# Nanobody mutations against a putative Se/S carrier protein

The target is a putative Se/S carrier protein-like domain-containing protein from Eubacterium.

Target sequence: MKEQDYYLLTFANTHAAMMAEGILKGLFEITIIPTLREISAGCGISIAIKALDIENVLKQLKTAKFDEALMDTYAVHHRDGKICPEPVCSK

Starting nanobody (numbered sequentially, like the target): QVQLQESGGGLVQAGGSLRLSCAASGSISSFLSVGWYRQAPGKQRELVAVILDGEPKYADSVKGRFTISRDNAKNTVYLQMDSLRPEDTAVYYCNAVPDYYTLPKYWGQGTQVTVSS

In silico complex, binder last:
Amino acid sequence: MKEQDYYLLTFANTHAAMMAEGILKGLFEITIIPTLREISAGCGISIAIKALDIENVLKQLKTAKFDEALMDTYAVHHRDGKICPEPVCSK
Amino acid sequence: QVQLQESGGGLVQAGGSLRLSCAASGSISSFLSVGWYRQAPGKQRELVAVILDGEPKYADSVKGRFTISRDNAKNTVYLQMDSLRPEDTAVYYCNAVPDYYTLPKYWGQGTQVTVSS
């Protein structure tokens, strides 16, 4: 059985990560964590997003004109005691 | 289950210094993140400083003035606050995220920092 526990936003650099955090704080429950080792890109800062919130989070980033070229999105699943991030097509 | 307890808050004049401590019941070296947030009256809670996989990260408003550190043997995280300003007045909360699975977040009860002009 496949379970998706959350989405992970990853960023090209620290400035982008902190800008995204500033846009989303107070609007959504977000969690700042290190980028998963299974993801080999970016600045090491990630924002974890509840699955129910991801659509609205992405809409909020677009509304705030965040440069989405600086960001990638991953769906994170737990399988057989392992964490499995899978890329999501960005827009 | 992680328990967090802050201490070290108080009243200080602008330009002064304080050191906050957060004692944790778990091994902080294994946590994904551990750090400090603050909330001023009427404002949203905001990130101050966090250790992510051993690397300190800071909000721009505190860079160069605050230093986060940890003592793994004592399971304690510190926030050294120098050159304090009245705008730093807030309740400061310790926060920890132990693992990736359910992303549990644990918060302390908070410690008040008041910076007078």

All structures and outcomes here are computed predictions, not laboratory measurements.

## Mutant 1: Lys57Tyr

Lys57, in the nanobody's CDR2, rests against the target's Ile45. With tyrosine there, the design ranks higher and becomes the template for further mutations. The partner is still Ile45, and an aromatic ring probably covers that hydrophobic side chain better than a flexible, charged lysine.

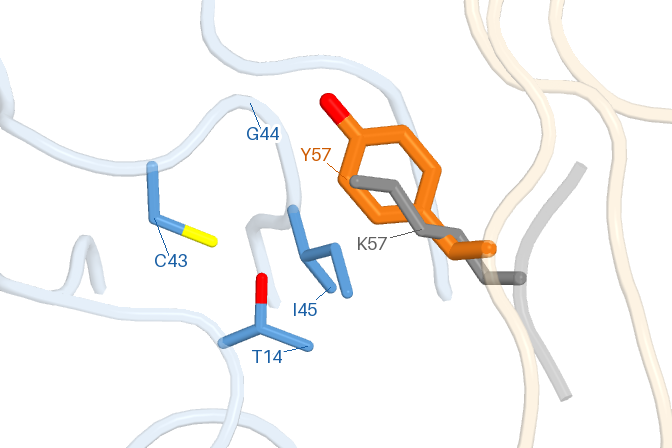
Lys57Tyr near the target's Thr14, Gly44 and Ile45, with the old side chain gray, the new one orange and target residues blue. These views use one predicted model apiece and draw its polar contacts as dashes; the text counts only contacts that most of the models share.

## Mutant 2: Tyr57Trp

This enlarges the ring lying on the target's Ile45. The mutant is inferior by the score. Tryptophan also reaches target Met18 and Ile32, but the pose shifts: nanobody Leu47 and Val97 change partners, Tyr37 gains a hydrogen bond and Lys105 loses one. The ring may be too large to fit without disturbing the rest.

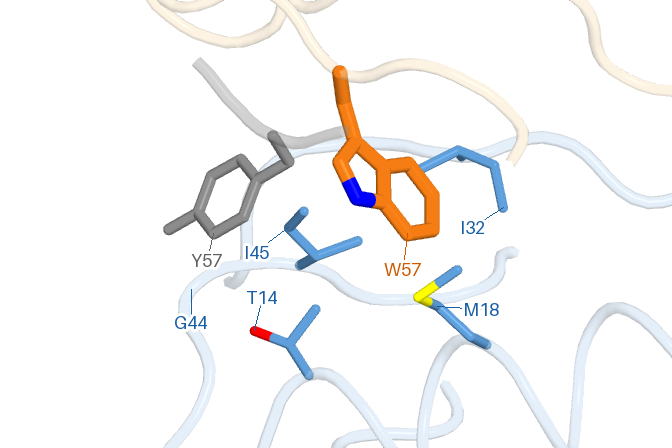
Tyr57Trp with the target's Met18, Ile32 and Ile45.

## Mutant 3: Leu32Met + Leu52Trp + Tyr100Val

Leu32 in CDR1 and Leu52 in CDR2 share the target's Ile33 and Pro34, with Leu52 also touching its Ile32 and Ile45. Tyr100 in CDR3 meets target Tyr6 and Ile83. The model finds this combination far less likely to bind and cannot place it reliably. Crowding at 52 is plausible, but no mutation is isolated.

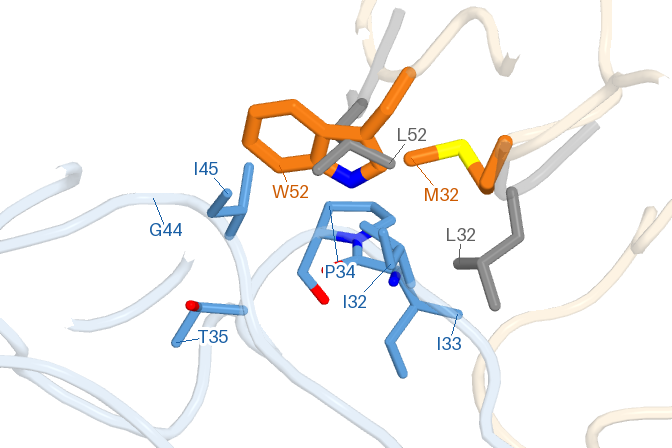
Leu52Trp and Leu32Met around the target's Ile32, Ile33 and Pro34.

## Mutant 4: Lys105Tyr

Lys105 in CDR3 touches the target's Thr31 and hydrogen-bonds to the backbone of its Ile30. The mutant ranks far lower. Tyrosine lies against target Thr31 and Ala48 but loses the hydrogen bond, suggesting that this exposed strand edge prefers a slim, flexible donor.

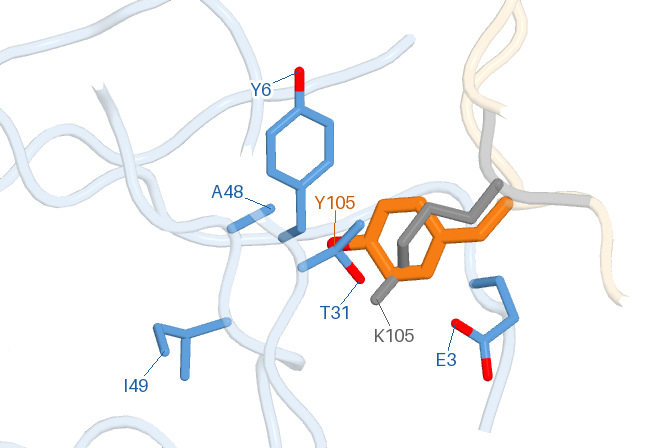
Lys105Tyr near the target's Thr31 and Ala48, with the old binder superimposed on the new pose.

## Mutant 5: Tyr57Asp

A short acidic side chain replaces the ring on the target's Ile45. By the score, the result is far inferior. Aspartate still touches Ile45, but probably offers too little nonpolar surface and holds its charge too close. Even lysine has a hydrocarbon stem to contribute.

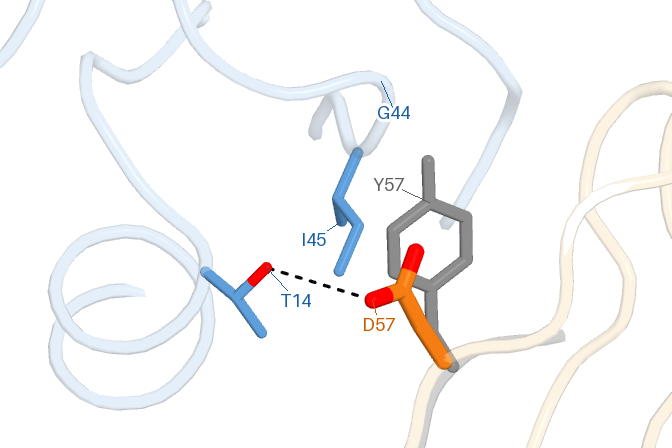
Tyr57Asp beside the target's Thr14, Gly44 and Ile45.

## Mutant 6: Tyr100His

Tyr100 leans on the target's Ile83 and makes a backbone hydrogen bond with its Tyr6. The ranking hardly moves, and the template stays. Histidine keeps the Ile83 contact without that bond, so a smaller ring seems adequate.

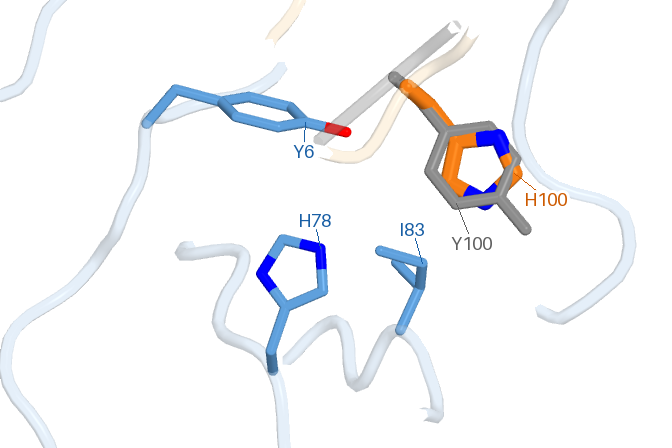
Tyr100His with the target's Tyr6, His78 and Ile83.

## Mutant 7: Ser33Gly

Ser33 in CDR1 hydrogen-bonds to the backbone of the target's Ile32. By the model, the mutant is about as likely to bind as the template, which is kept. Glycine makes no lasting contact, so the bond apparently contributes little here.

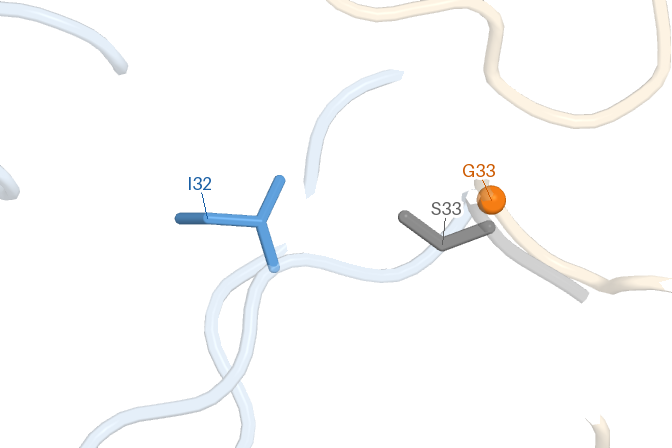
Ser33Gly beside the target's Ile32.

## Mutant 8: Pro98Gly

Pro98 sits in CDR3 without consistently touching the target. The glycine version is superior by the score and becomes the template. It makes no regular contact either, so contacts do not explain the gain. A freer backbone may help the loop settle.

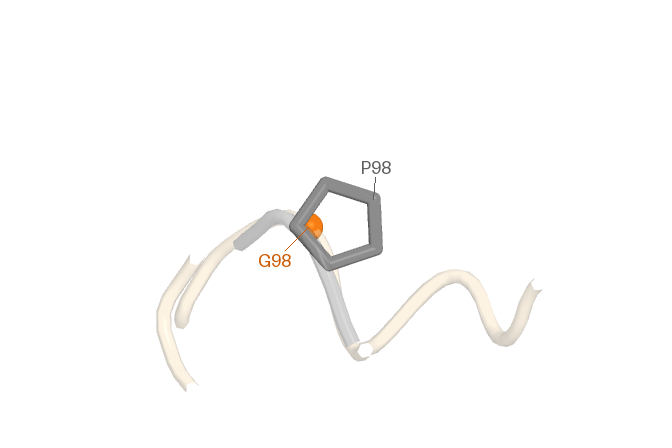
Pro98Gly, with no target residue close enough to show.

## Mutant 9: Leu52Met

Leu52 nestles among the target's Ile32, Ile33, Pro34 and Ile45. This mutant ranks lower. Methionine keeps all four partners, while nanobody Tyr101 stops packing against target Gly81. The longer side chain may hold the nanobody slightly out of position.

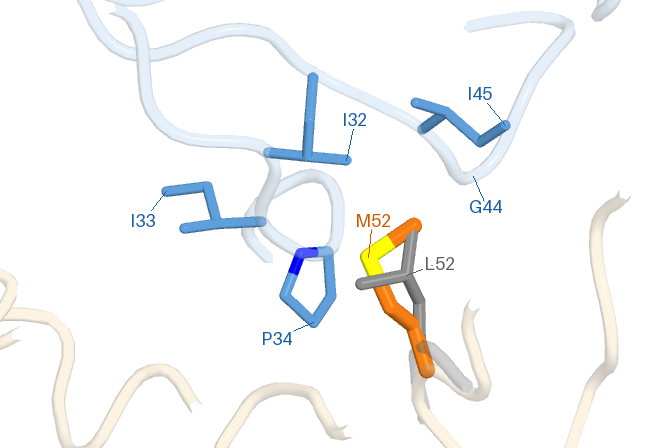
Leu52Met among the target's Ile32, Ile33, Pro34 and Ile45.

## Mutant 10: Ser33Ile + Tyr100Met + Thr102Tyr

In this template, Ser33 bonds to the target's Ile32 backbone, Tyr100 meets target Tyr6, Ile33, Leu36 and Ile83, and Thr102 in CDR3 touches target Gln4. The model makes binding far less likely.

The new isoleucine trades the hydrogen bond for contact with target Ile33 and Pro34, methionine keeps the old partners, and Tyr102 touches target His78 instead of Gln4. Since glycine at 33 lost the same bond harmlessly, the added bulk at 33 or 102 is a possible cause, though unproven.

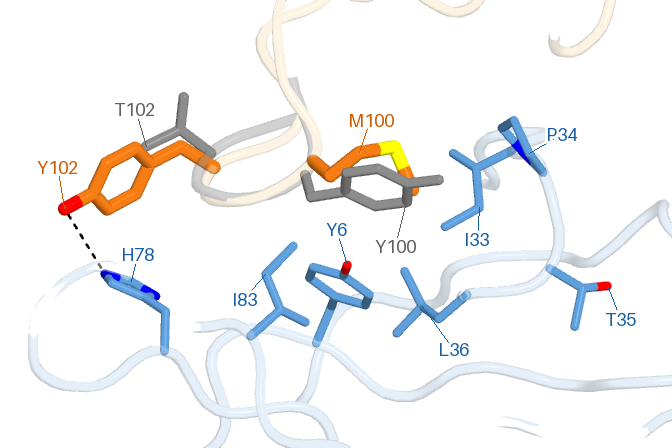
Tyr100Met and Thr102Tyr near the target's Tyr6, Leu36, His78 and Ile83.

## Mutant 11: Leu32Tyr + Leu52Tyr + Lys105Ile

Both leucines rest on the target's Ile33 and Pro34. Lys105 bonds to the target's Ile30 backbone, touches its Thr31 and here forms a salt bridge with its Glu29. The design ranks far lower, with no dependable binding orientation. Two rings could crowd the shared patch, and isoleucine's side chain cannot donate a hydrogen bond, but these effects cannot be separated.

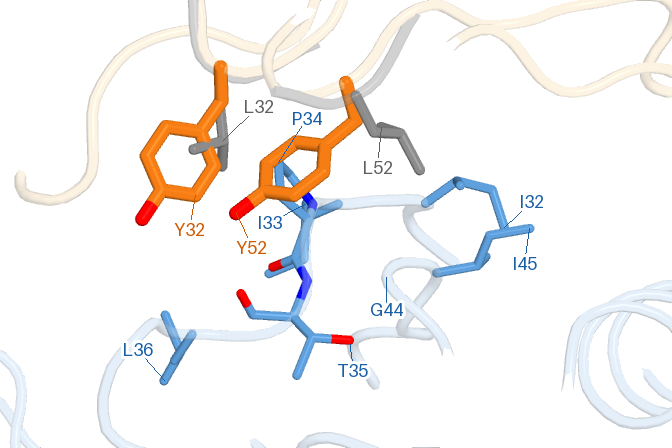
Leu52Tyr and Leu32Tyr near the target's Ile33 and Pro34, with the mutant superimposed on the earlier pose.

## Mutant 12: Leu32Arg + Leu52Met + Val97Trp

The two leucines on target Ile33 and Pro34 change along with CDR3's Val97, which touches target Thr31. This combination is far inferior by the score, and its placement is uncertain. Leu52Met alone cost less, so the charge at 32 or the bulk at 97 probably adds to the damage.

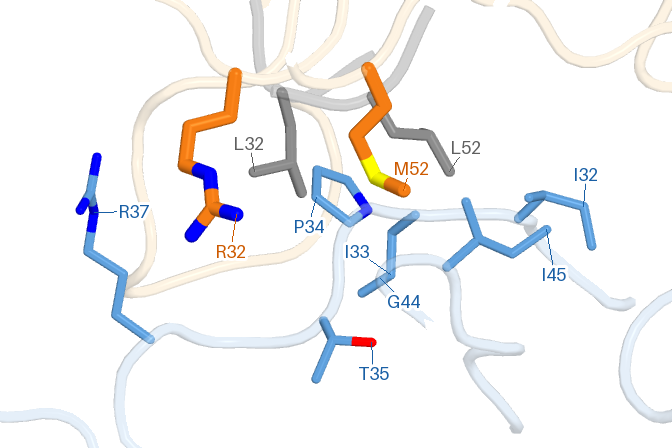
Leu52Met and Leu32Arg around the target's Ile33, Pro34 and Arg37.

## Mutant 13: Ser33Thr

This adds a methyl group to the residue bonded to the target's Ile32 backbone. The ranking is essentially level, so serine stays. Threonine preserves the hydrogen bond and finds no new partner.

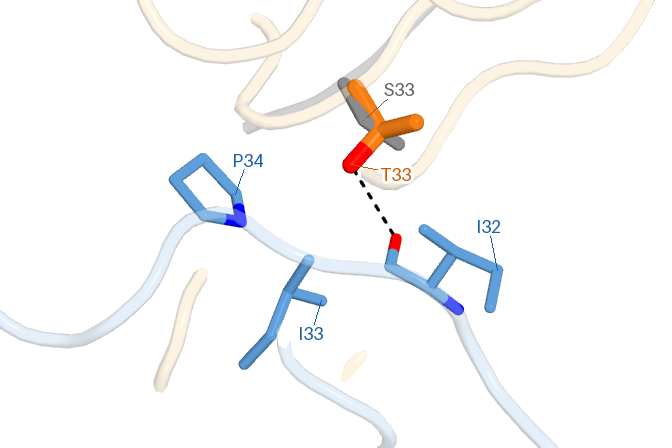
Ser33Thr next to the target's Ile32, Ile33 and Pro34.

## Mutant 14: Ser33Thr + Leu52Ala + Lys105Gln

Ser33 bonds to the target's Ile32 backbone, Leu52 sits in the hydrophobic patch around target Pro34, and Lys105 engages target Glu29, Ile30 and Thr31. By the model this mutant is more likely to bind, and all three mutations enter the template.

Ala52 touches only target Pro34, while Thr33 keeps its bond and now packs against target Ile33 and Pro34. Gln105 gives up the salt bridge, retains the Ile30 bond and adds one to Thr31. Elsewhere, nanobody Val50 reaches target Ile45, and Leu47 gains packing and a backbone hydrogen bond with target Glu21.

Shrinking 52 may let the surfaces close together, and glutamine may suit the strand edge better. Ser33Thr alone was neutral, but the credit cannot be assigned further.

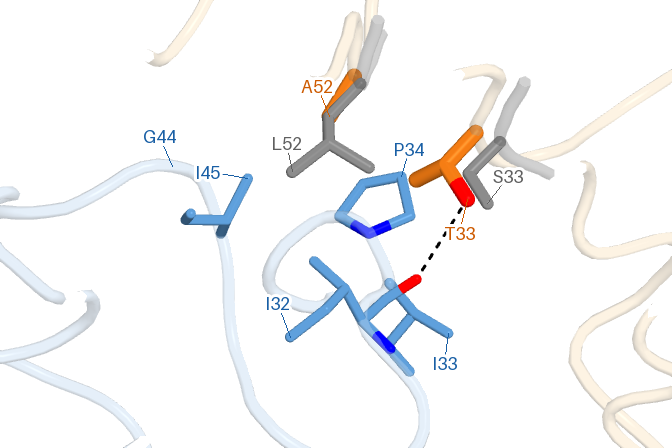
Leu52Ala and Ser33Thr with the target's Ile32, Ile33, Pro34 and Ile45.

## Mutant 15: Tyr58Phe + Tyr100Thr + Tyr101Arg

Tyr58 in CDR2 grazes the target's Thr14 and Met18. Tyr100 makes backbone bonds with target Tyr6 and His78 and covers target Ile33, Leu36 and Ile83. Its neighbor Tyr101 touches target His78 and Ile83 and bonds to the target's Gly81 backbone. By the score, the mutant is comparable, and the template stands.

Phe58 remains peripheral, Thr100 keeps both backbone bonds but packs only against Ile83, and Arg101 retains just His78. The loop's backbone may matter more than its rings.

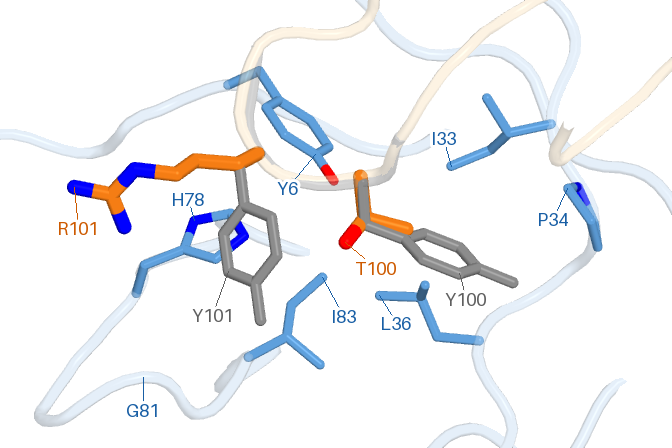
Tyr100Thr and Tyr101Arg near the target's Tyr6, His78, Gly81 and Ile83.

## Mutant 16: Leu32Tyr + Asp53Ala + Tyr101Thr

Leu32 touches the target's Ile33 and Pro34, Asp53 in CDR2 shares that Pro34, and Tyr101 meets target His78, Gly81 and Ile83. The mutant ranks far lower.

Tyr32 and Ala53 keep their partners, but Thr101 only brushes the target, and nanobody Leu47 loses its bond to target Glu21. Weaker packing at 101 or crowding at 32 could be responsible, though neither is tested alone.

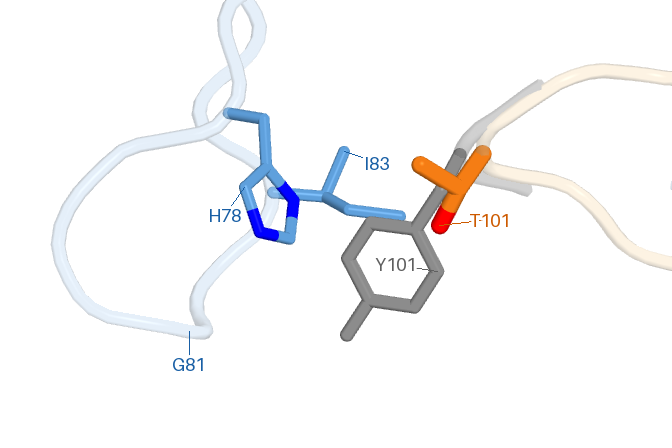
Tyr101Thr by the target's His78, Gly81 and Ile83.

## Mutant 17: Pro104Lys

Pro104 in CDR3 has no persistent target partner. The modelled likelihood of binding is about unchanged, and proline stays. Lysine finds no partner either, and nanobody Tyr100 loses its backbone bond to target His78 at little apparent cost.

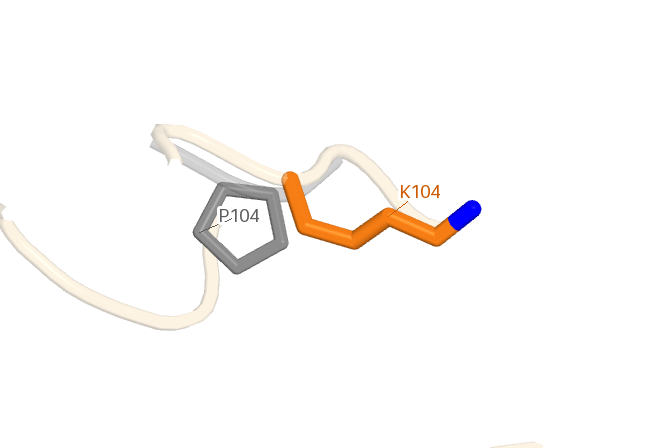
Pro104Lys, with no target residue near enough to draw.

## Mutant 18: Glu55Arg

This reverses the charge of a CDR2 residue with no regular target contact. The mutant ranks alongside the template and is not adopted. Arginine also stays clear of the target, which probably explains the indifference.

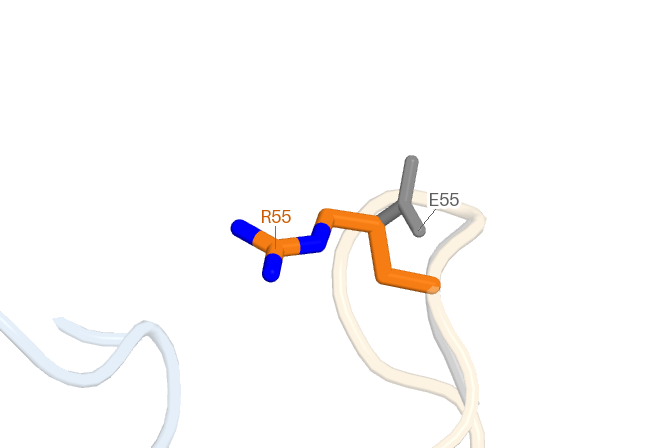
Glu55Arg, with no target residue within drawing distance.

## Mutant 19: Tyr58Ser

Tyr58 only skims the target's Thr14 and Met18. By the score, serine is neither superior nor inferior, so the template is retained. The contact remains marginal, and nanobody Tyr100 again loses its bond to target His78. The ring at 58 appears dispensable.

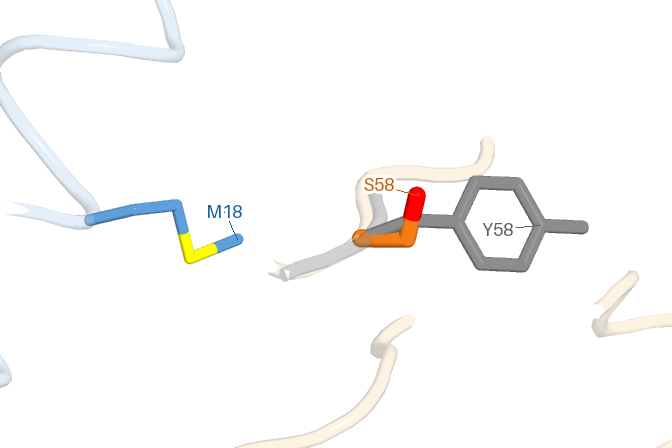
Tyr58Ser near the target's Met18.

## The best design and what the target wants

Mutant 14 is the best design, carrying Ser33Thr + Leu52Ala + Lys57Tyr + Pro98Gly + Lys105Gln. It ranks far higher than the starting nanobody, and its interface is predicted with confidence.

Final sequence: QVQLQESGGGLVQAGGSLRLSCAASGSISSFLTVGWYRQAPGKQRELVAVIADGEPYYADSVKGRFTISRDNAKNTVYLQMDSLRPEDTAVYYCNAVGDYYTLPQYWGQGTQVTVSS

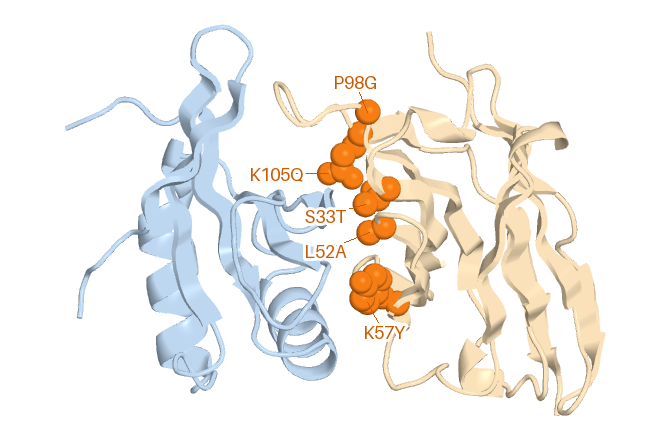
The final complex, with the target pale blue, the nanobody pale orange and side chains changed from the start as orange spheres.

The predictions favor a close fit along the target's Ile30 to Pro34 stretch and nearby Ile45. On the nanobody, that means tyrosine at 57 over Ile45, rather than tryptophan or aspartate, and a slim hydrogen-bond donor at 105, such as glutamine, rather than tyrosine. Around target Ile33 and Pro34, they favor leucine at 32 and small residues at 33 and 52, although alanine at 52 succeeds only in combination. Every mutant that lengthens or enlarges 52 ranks lower, as does every combination replacing Leu32.

In CDR3, the predictions favor glycine at 98, with Val97 on target Thr31 and Leu103 on target Tyr6 and Ile33. Positions 100 and 101 reach the target's His78 and Ile83 and tolerate some substitutions. The framework contributes Leu47 against target Met18, Glu21 and Ile32, a salt bridge from Glu46 to target Lys25, and a hydrogen bond from Asp60 to target His15, though none is tested by mutation.

Nanobody positions 55, 58 and 104 look permissive. The main thing the predictions argue against is extra bulk in the center of the interface, even when it brings new contacts.